Mutational analysis of a nanobody against a JAB domain-containing protein

The target was a JAB domain-containing protein from Micromonosporaceae, with the sequence: MMSEYPSPAQLALVYAHAADAYPVECCGFIRASDVRRCVNVLDELHRARPAEYRTAATGYAFGVADLRELSDSFDSDDPVRVVYHSHPDVGAYFSAEDARYAVFEGQPVHPVDHLVVDATAEGVRGARLFRFDPAIGAYAAAATYDAPHPAVLP

The starting nanobody, numbered sequentially along its chain, was: DVQLVESGGGLVQPGGSLRLSCAASGDTFSLLSMGWYRQAPGKQRELVATITSYGITKYADSVKGRFTISRDNAKNTVYLQMNSLRPEDTAVYYCNAILRPASVSRYNYWGQGTLVTVSS

Predicted starting complex, target first:
């Protein structure tokens, strides 16, 4: 089943972000109007509280301004449809941790799909989309995307 | 940091009503998913009601139709309107809030609790 988001053009932008950020996780938003690269602030959080937070190599975090943009979008004409992040060297799966933190008491924390990008030292290998299924109270795989063709670099 | 302060608990007769309030400090209220939990003596803490940052509500079966959770972003406050109270509703009621900045953790905030006693 093909998802309206990301479009092929949007996916290419996400793949570029994941490649640029490697070997750390990237994160960002997809809406009808754009793909917005966010800053992964997890290394900053880790430096402040190393016992509480992992590094950006194994996780991601949005800053407060980006979380506010995400939240405000849902009251707008152009809501965020997909939150994306990349997994350096571990594959495009939705981990048990991802699932635990994406759902609060049987509801999505944010009403969005999640796109996970498989990033490696040799390049991006593809991505998988996960959508909340209210019948099971959890995110489930909804689409799979191939690795990019060699980029037509700008 | 977010601090949560509950109010509105007290003693009420069966069939009565109470409105609990939970005021949140700081400027992140609109980002919070929030809930009410309760703990009766000798029992585990249980979910009563939740409301997401975007307004979707959920209720425990035991309170559906009697309790209503709501939020007022202008006042940084979540409410629990409790109607048709029963002795079984007697508990300490706790406000909870979740802020999710990261895939690998979330901030989880709890109030100190407010006692509701429903007795004949």
């Amino acid at each position: 089943m093909m998802s309206e988001y990301p479009s092929p053009a949007q996916l290419a932008l996400v793949y570029a972000h994941a490649a640029d950020a490697y070997p750390v996780e990237c994160c960002g938003f997809i809406r009808a109007s754009d793909v917005r690269r966010c800053v992964n602030v997890l290394d900053e959080l880790h430096r402040a509280r190393p016992a509480e937070y992992r590094t950006a190599a194994t996780g991601y975090a949005f800053g407060v301004a980006d979380l506010r943009e995400l939240s405000d979008s849902f009251d707008s004409d152009d809501p965020v449809r997909v939150v994306y992040h990349s997994h350096p060297d571990v594959g495009a799966y939705f981990s048990a941790e991802d699932a635990r933190y994406a759902v609060f008491e049987g509801q999505p924390v944010h009403p969005v799909d999640h796109l996970v990008v498989d990033a490696t030292a040799e390049g991006v290998r593809g991505a998988r989309l996960f959508r909340f299924d209210p019948a099971i109270g959890a995110y489930a795989a909804a689409a799979t995307y191939d690795a990019p063709h060699p980029a037509v670099l700008p | 940091d977010v601090q949560l302060v509950e109010s509105g608990g007290g003693l009420v007769q069966p069939g009565g009503s109470l409105r609990l309030s939970c005021a949140a400090s700081g400027d992140t209220f609109s980002l919070l998913s929030m809930g009410w939990y309760r703990q009766a003596p000798g029992k585990q803490r249980e979910l009563v009601a939740t409301i997401t940052s975007y307004g979707i509500t959920k209720y425990a079966d035991s309170v559906k139709g009697r309790f209503t959770i709501s939020r007022d972003n202008a006042k940084n406050t979540v409410y629990l309107q409790m109607n048709s109270l029963r002795p079984e509703d007697t508990a300490v009621y706790y406000c909870n809030a979740i802020l999710r900045p990261a895939s690998v953790s979330r901030y989880n905030y709890w109030g100190q609790g407010t006692l509701v006693t429903v007795s004949s």

Nothing was tested at the bench, and all structures and effects on binding described here are computed predictions.

The first variant combined two CDR3 mutations, A to S at position 102 and S to T at position 103. Binder A102 had rested on target A61, while binder S103 lay against target Y60 and hydrogen bonded to its backbone. The pair was predicted to be deleterious. No reliable pose emerged, and although both replacements add bulk to a closely fitted loop, neither could be blamed individually.

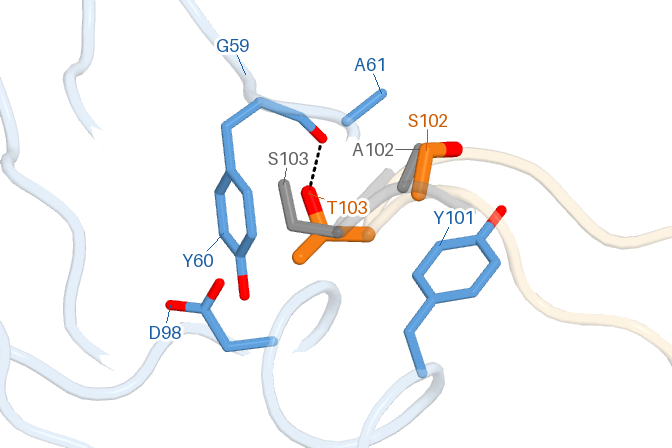
A to S at position 102 and S to T at position 103 near target Y60 and A61, with old side chains in gray, new ones in orange and target residues in blue. Dashes in these pictures mark polar contacts in a single prediction; the discussion ignores those that don't recur across predictions.

Also in CDR3, Y to R at position 107 replaced a hydrogen bond partner of target Y53. Predicted affinity was lower. The model could not place this variant with confidence; a flexible, charged arginine may be a poor substitute for a ring beside the target's tyrosine.

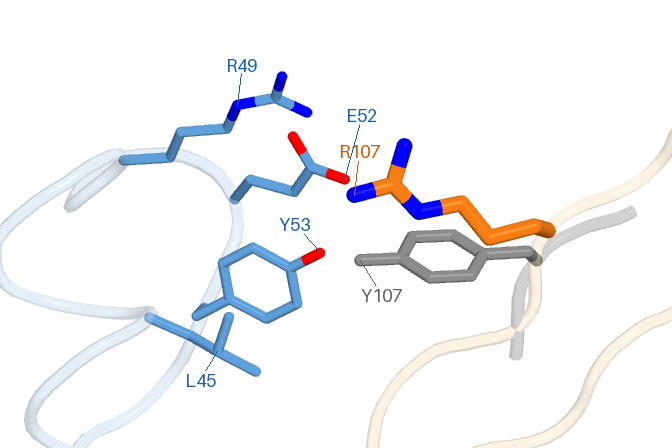
Y to R at position 107, with target R49, E52 and Y53.

In CDR1, T to Y at position 28 enlarged a residue that only grazed target V64 and R68. This was predicted to impair binding. The pose became uncertain, a result that the faint original contacts do not explain.

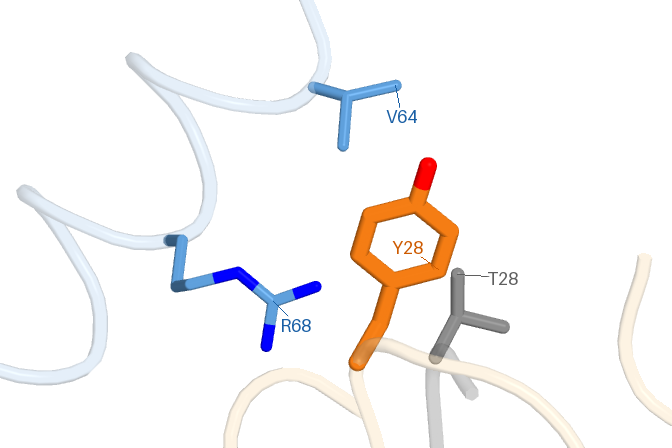
T to Y at position 28, with target V64 and R68.

The next variant paired D to L at position 27 with S to Q at position 105. Binder D27 had formed a backbone hydrogen bond to target R68, and binder S105 had brushed target Y53 and Y101. The variant was expected to be a weaker binder. It gave no dependable complex, and either the loss of an acid near R68 or the longer side chain at 105 could have been responsible.

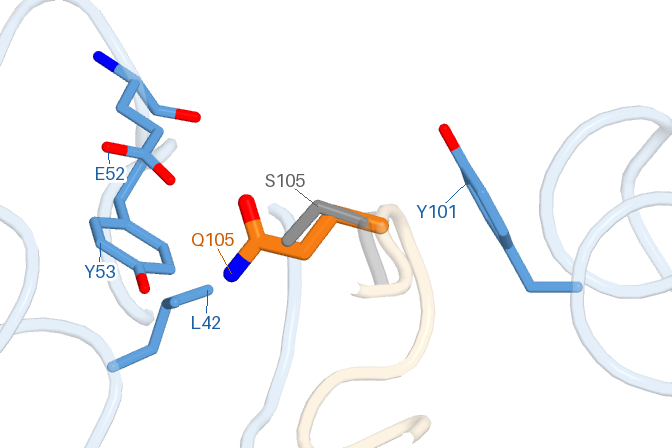
S to Q at position 105, with target E52, Y53 and Y101.

L to Y at position 31 altered a CDR1 residue that sat against L67 and R68 on a target helix. The mutation was predicted to be strongly deleterious. With no trustworthy pose to inspect, one can only infer that a large, polar-tipped ring fitted this surface less well than leucine.

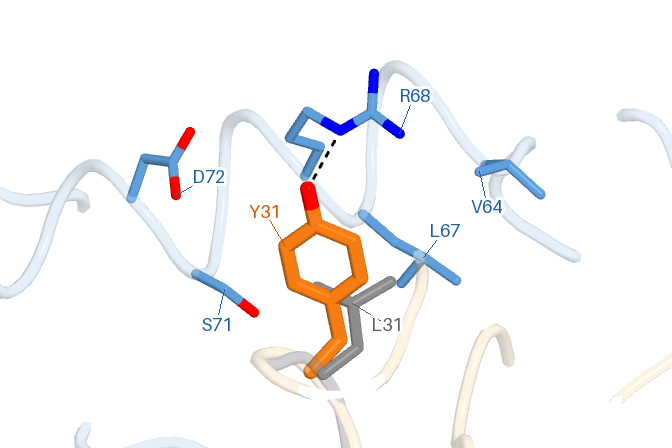
L to Y at position 31, with target V64, L67, R68 and S71.

In CDR2, T to Q at position 50 changed a side chain packed against target F104 and E105. Predicted affinity fell. The binding mode was left unresolved, perhaps because glutamine is too long for the space that threonine filled.

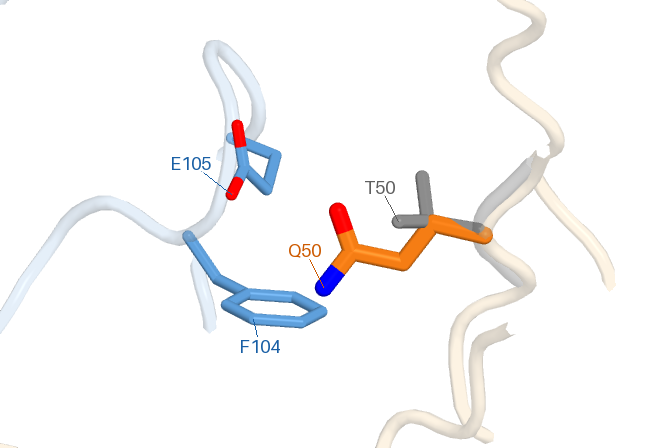
T to Q at position 50, laid onto the baseline pose, with target F104 and E105.

Y to F at position 54 removed the hydroxyl from a residue that hydrogen bonded to the backbone of target P108 and lay on H110 and P111. This was predicted to impair binding severely. No convincing pose remained. Since phenylalanine keeps the ring, the hydroxyl and its hydrogen bond were probably important.

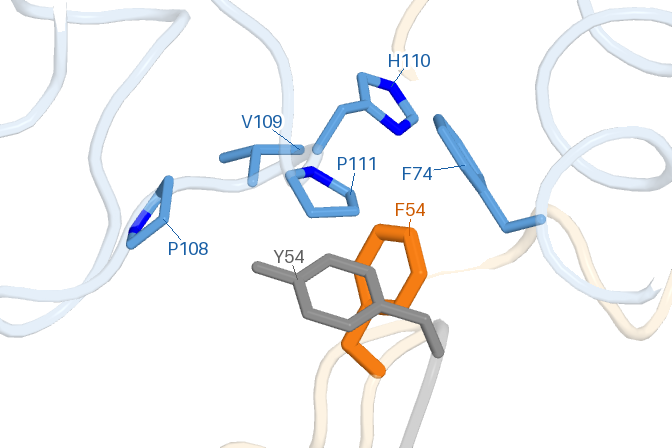
Y to F at position 54, with target P108, H110 and P111.

K to Y at position 58 replaced a lysine that hydrogen bonded to the backbone of target E105. A much weaker binder was expected. The complex could not be modelled reliably; tyrosine lacks both the flexible reach of lysine and its positive charge, which plausibly suited this acidic site.

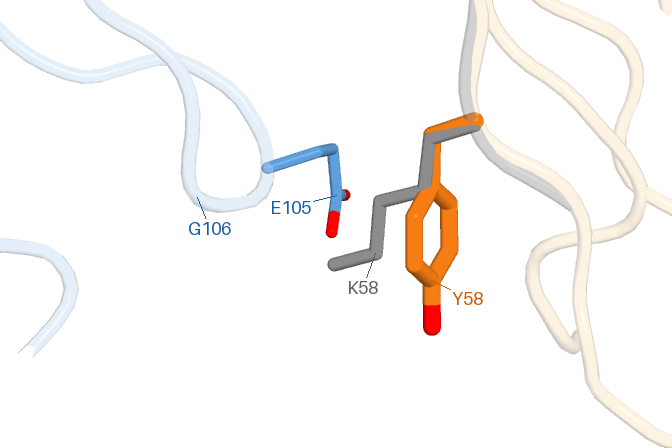
K to Y at position 58, laid onto the baseline pose, with target E105 and G106.

V to G at position 104 removed a CDR3 side chain that leaned on target R54. The predicted effect was neutral. Glycine made only glancing contact with target E97 and Y101, and the backbone hydrogen bond from binder P101 to target F62 was lost. New packing of binder P101 and A102 on target Y53, and of binder Y54 on target V109, may have compensated. The baseline stayed as it was.

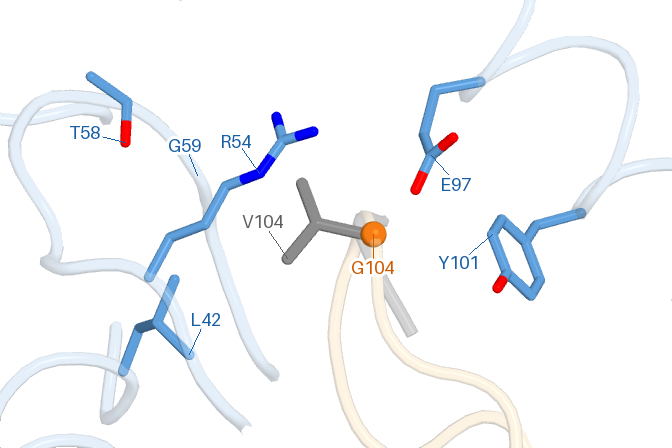
V to G at position 104, with target R54, E97 and Y101.

P to L at position 101 changed the residue whose backbone bonded to that of target F62. Predicted affinity was essentially unchanged, and the mutation was not kept. Leucine made the same bond, which suggests that this contact did not require proline.

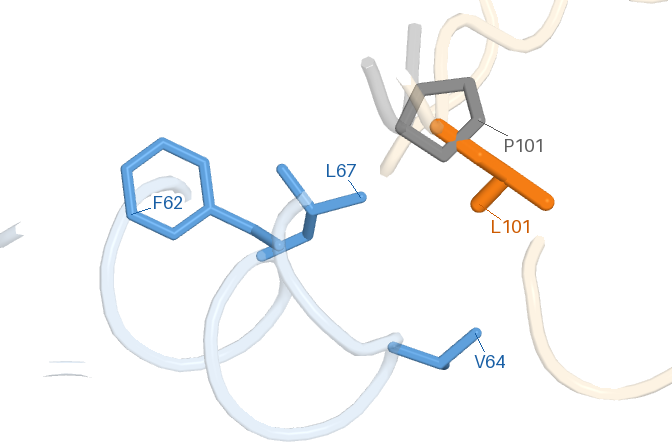
P to L at position 101, with target F62, V64 and L67.

I to S at position 56 was then combined with V to T at position 104. The isoleucine had packed against target Q107, and the valine against target R54. Together they were predicted to be strongly beneficial, and this variant became the baseline. S56 now hydrogen bonded to Q107, while T104 kept the R54 contact, reached target E97 and formed a backbone hydrogen bond to target Y101. Binder A102 gained contact with target Y53, and binder Y107 with target R49 and E52, although the F62 bond was lost. Small hydroxyl side chains probably suited these polar surroundings better than hydrocarbons, but the two contributions could not be separated.

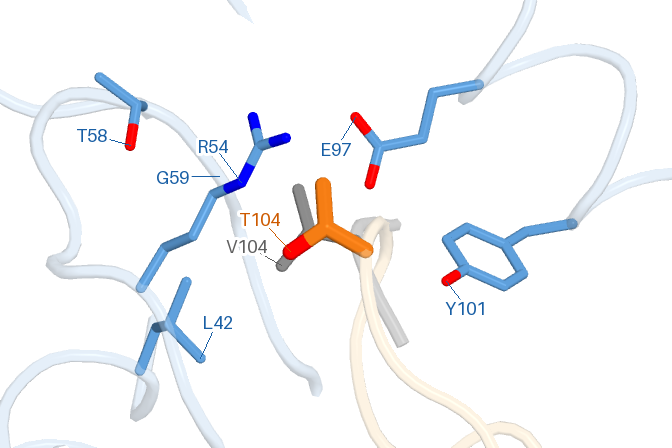
V to T at position 104, with target R54, E97 and Y101.

In this baseline, binder D27 formed a salt bridge as well as a backbone hydrogen bond with target R68. D to M at position 27 was predicted to be deleterious. Methionine found no stable partner, and binder Y107 lost its bond to target R49. As with the earlier leucine, an uncharged side chain could not complement the arginine, a likely cause of the decline.

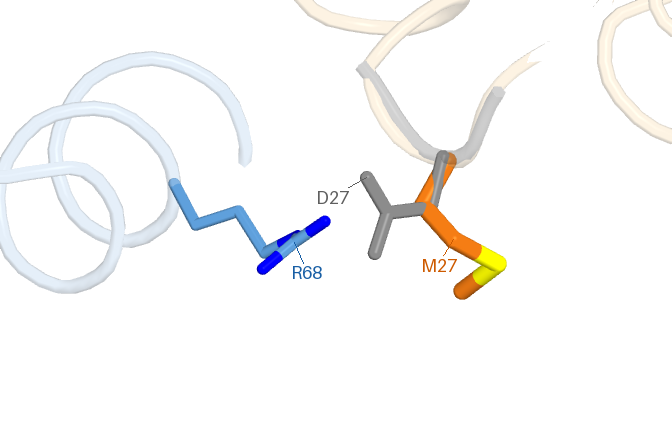
D to M at position 27, with target R68.

S to G at position 103 removed the side chain of the residue that packed on target Y60 and bonded to its backbone. Predicted affinity was far lower. No pose could be assigned confidently. Glycine loses the hydroxyl and loosens the chain, and the earlier threonine result was also consistent with a close fit for serine here.

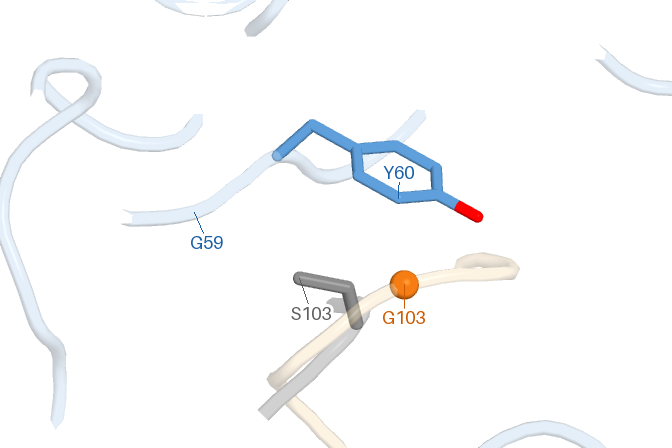
S to G at position 103, with target G59 and Y60.

Another variant joined Y to T at position 54 with K to S at position 58, replacing the residues bonded to the backbones of target P108 and E105, respectively. It was expected to be a much weaker binder. T54 touched target F74, H110 and P111 and bonded to the V109 backbone instead, whereas S58 scarcely reached E105. Contacts elsewhere, including the salt bridge from binder D27, also disappeared. Shorter side chains apparently could not reproduce the original anchoring, though the share of each mutation was unknown.

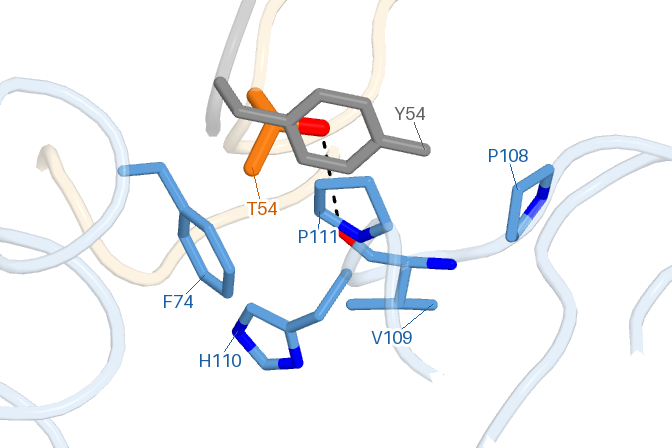
Y to T at position 54, with target F74, P108, V109, H110 and P111.

S to P at position 105 changed a residue that now rested on target Y53. The model predicted a large impairment of binding. Proline lay on target Y101 instead. The F62 bond returned, but binder A102, T104 and Y107 lost contacts with target Y53, E97 and R49, respectively, suggesting that the rigid residue had reshaped CDR3 unfavorably.

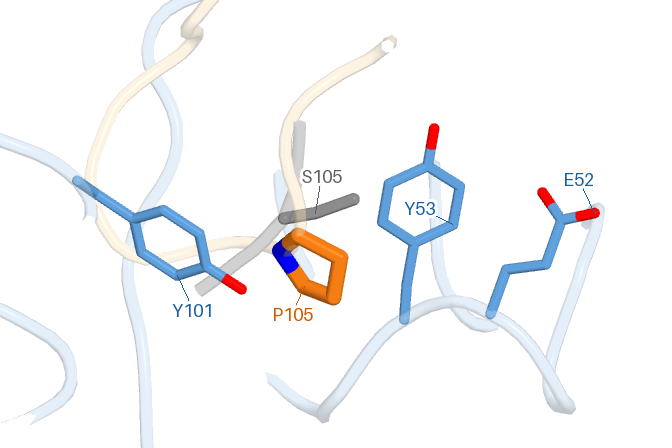
S to P at position 105, with target E52, Y53 and Y101.

L to F at position 31 placed a ring where leucine met target L67 and R68. Predicted affinity was lower. Phenylalanine kept both contacts and added target V64, while CDR3 contacts shifted and binder Y107 lost its bond to target R49. Taken with the tyrosine variant, this suggested that aromatic bulk here disturbed the fit despite touching more surface.

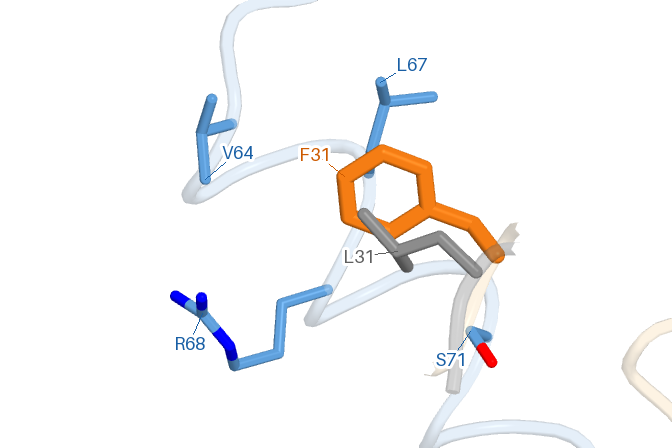
L to F at position 31, with target V64, L67 and R68.

R to Y at position 100 replaced a binder arginine that packed on target Y101 and hydrogen bonded to its backbone. The mutation was predicted to be beneficial and was carried into the baseline. Tyrosine gave up the hydrogen bond but packed against both target Y101 and V109. A ring probably suited this largely hydrophobic patch better than a positive charge, particularly with the target's own R100 nearby.

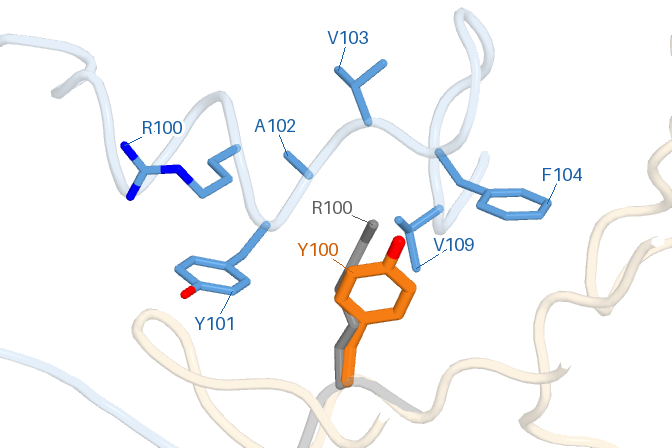
R to Y at position 100, with target R100, Y101, F104 and V109.

A to G at position 102 removed a methyl group lying against target Y53 and A61. This was predicted to improve binding, and it was retained. Glycine itself hardly touched the target, and binder Y107 lost hydrogen bonds to target R49 and E52. However, binder Y100 gained packing on target F104, and binder P101 recovered its backbone bond to F62. The smaller, more flexible residue may have let its neighbors settle more closely.

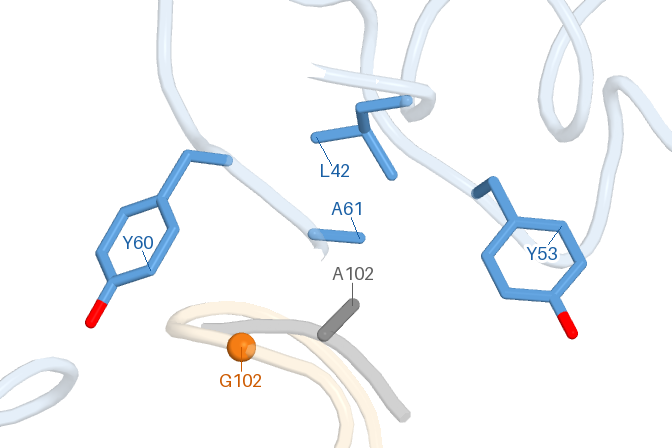
A to G at position 102, with target Y53, Y60 and A61.

This variant was the best overall, with a confidently modelled interface and a predicted affinity far higher than that of the starting nanobody. It carried I to S at position 56, R to Y at position 100, A to G at position 102 and V to T at position 104.

Its sequence was: DVQLVESGGGLVQPGGSLRLSCAASGDTFSLLSMGWYRQAPGKQRELVATITSYGSTKYADSVKGRFTISRDNAKNTVYLQMNSLRPEDTAVYYCNAILYPGSTSRYNYWGQGTLVTVSS

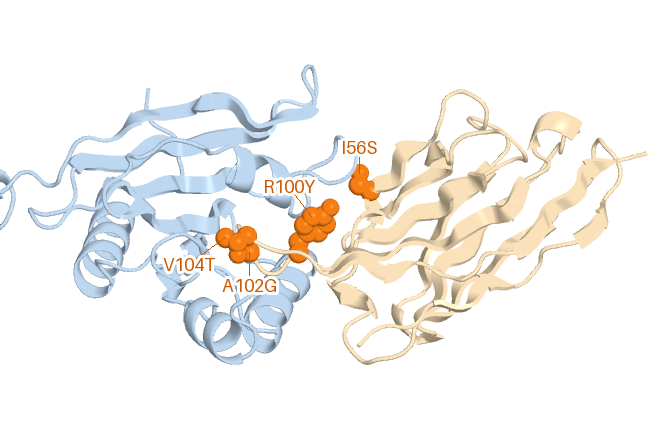
The final complex, with the target in pale blue, the binder in pale orange and side chains that differ from the start as orange spheres.

The predictions favored a binder that held the target loop from F104 to P111 with both packing and precise hydrogen bonds. This meant tyrosine at binder position 54, lysine at 58 and the compact threonine at 50, supported by the untested framework residues Y37 and L47 at target E105. In CDR3 they favored an aromatic ring at 100 against target Y101, F104 and V109, glycine at 102, serine at 103 on the target Y60 backbone, serine at 105 and tyrosine at 107 beside target Y53. Small polar residues at 56 and 104 were favored as a pair, while position 101 tolerated leucine. Against target L67 and R68, the preferred residues were leucine at 31 and an acid at 27. The changes to avoid were aromatic bulk at 28, 31 or 58, a longer side chain at 50, proline at 105, and loss of the polar groups at 27, 54, 58 and 103.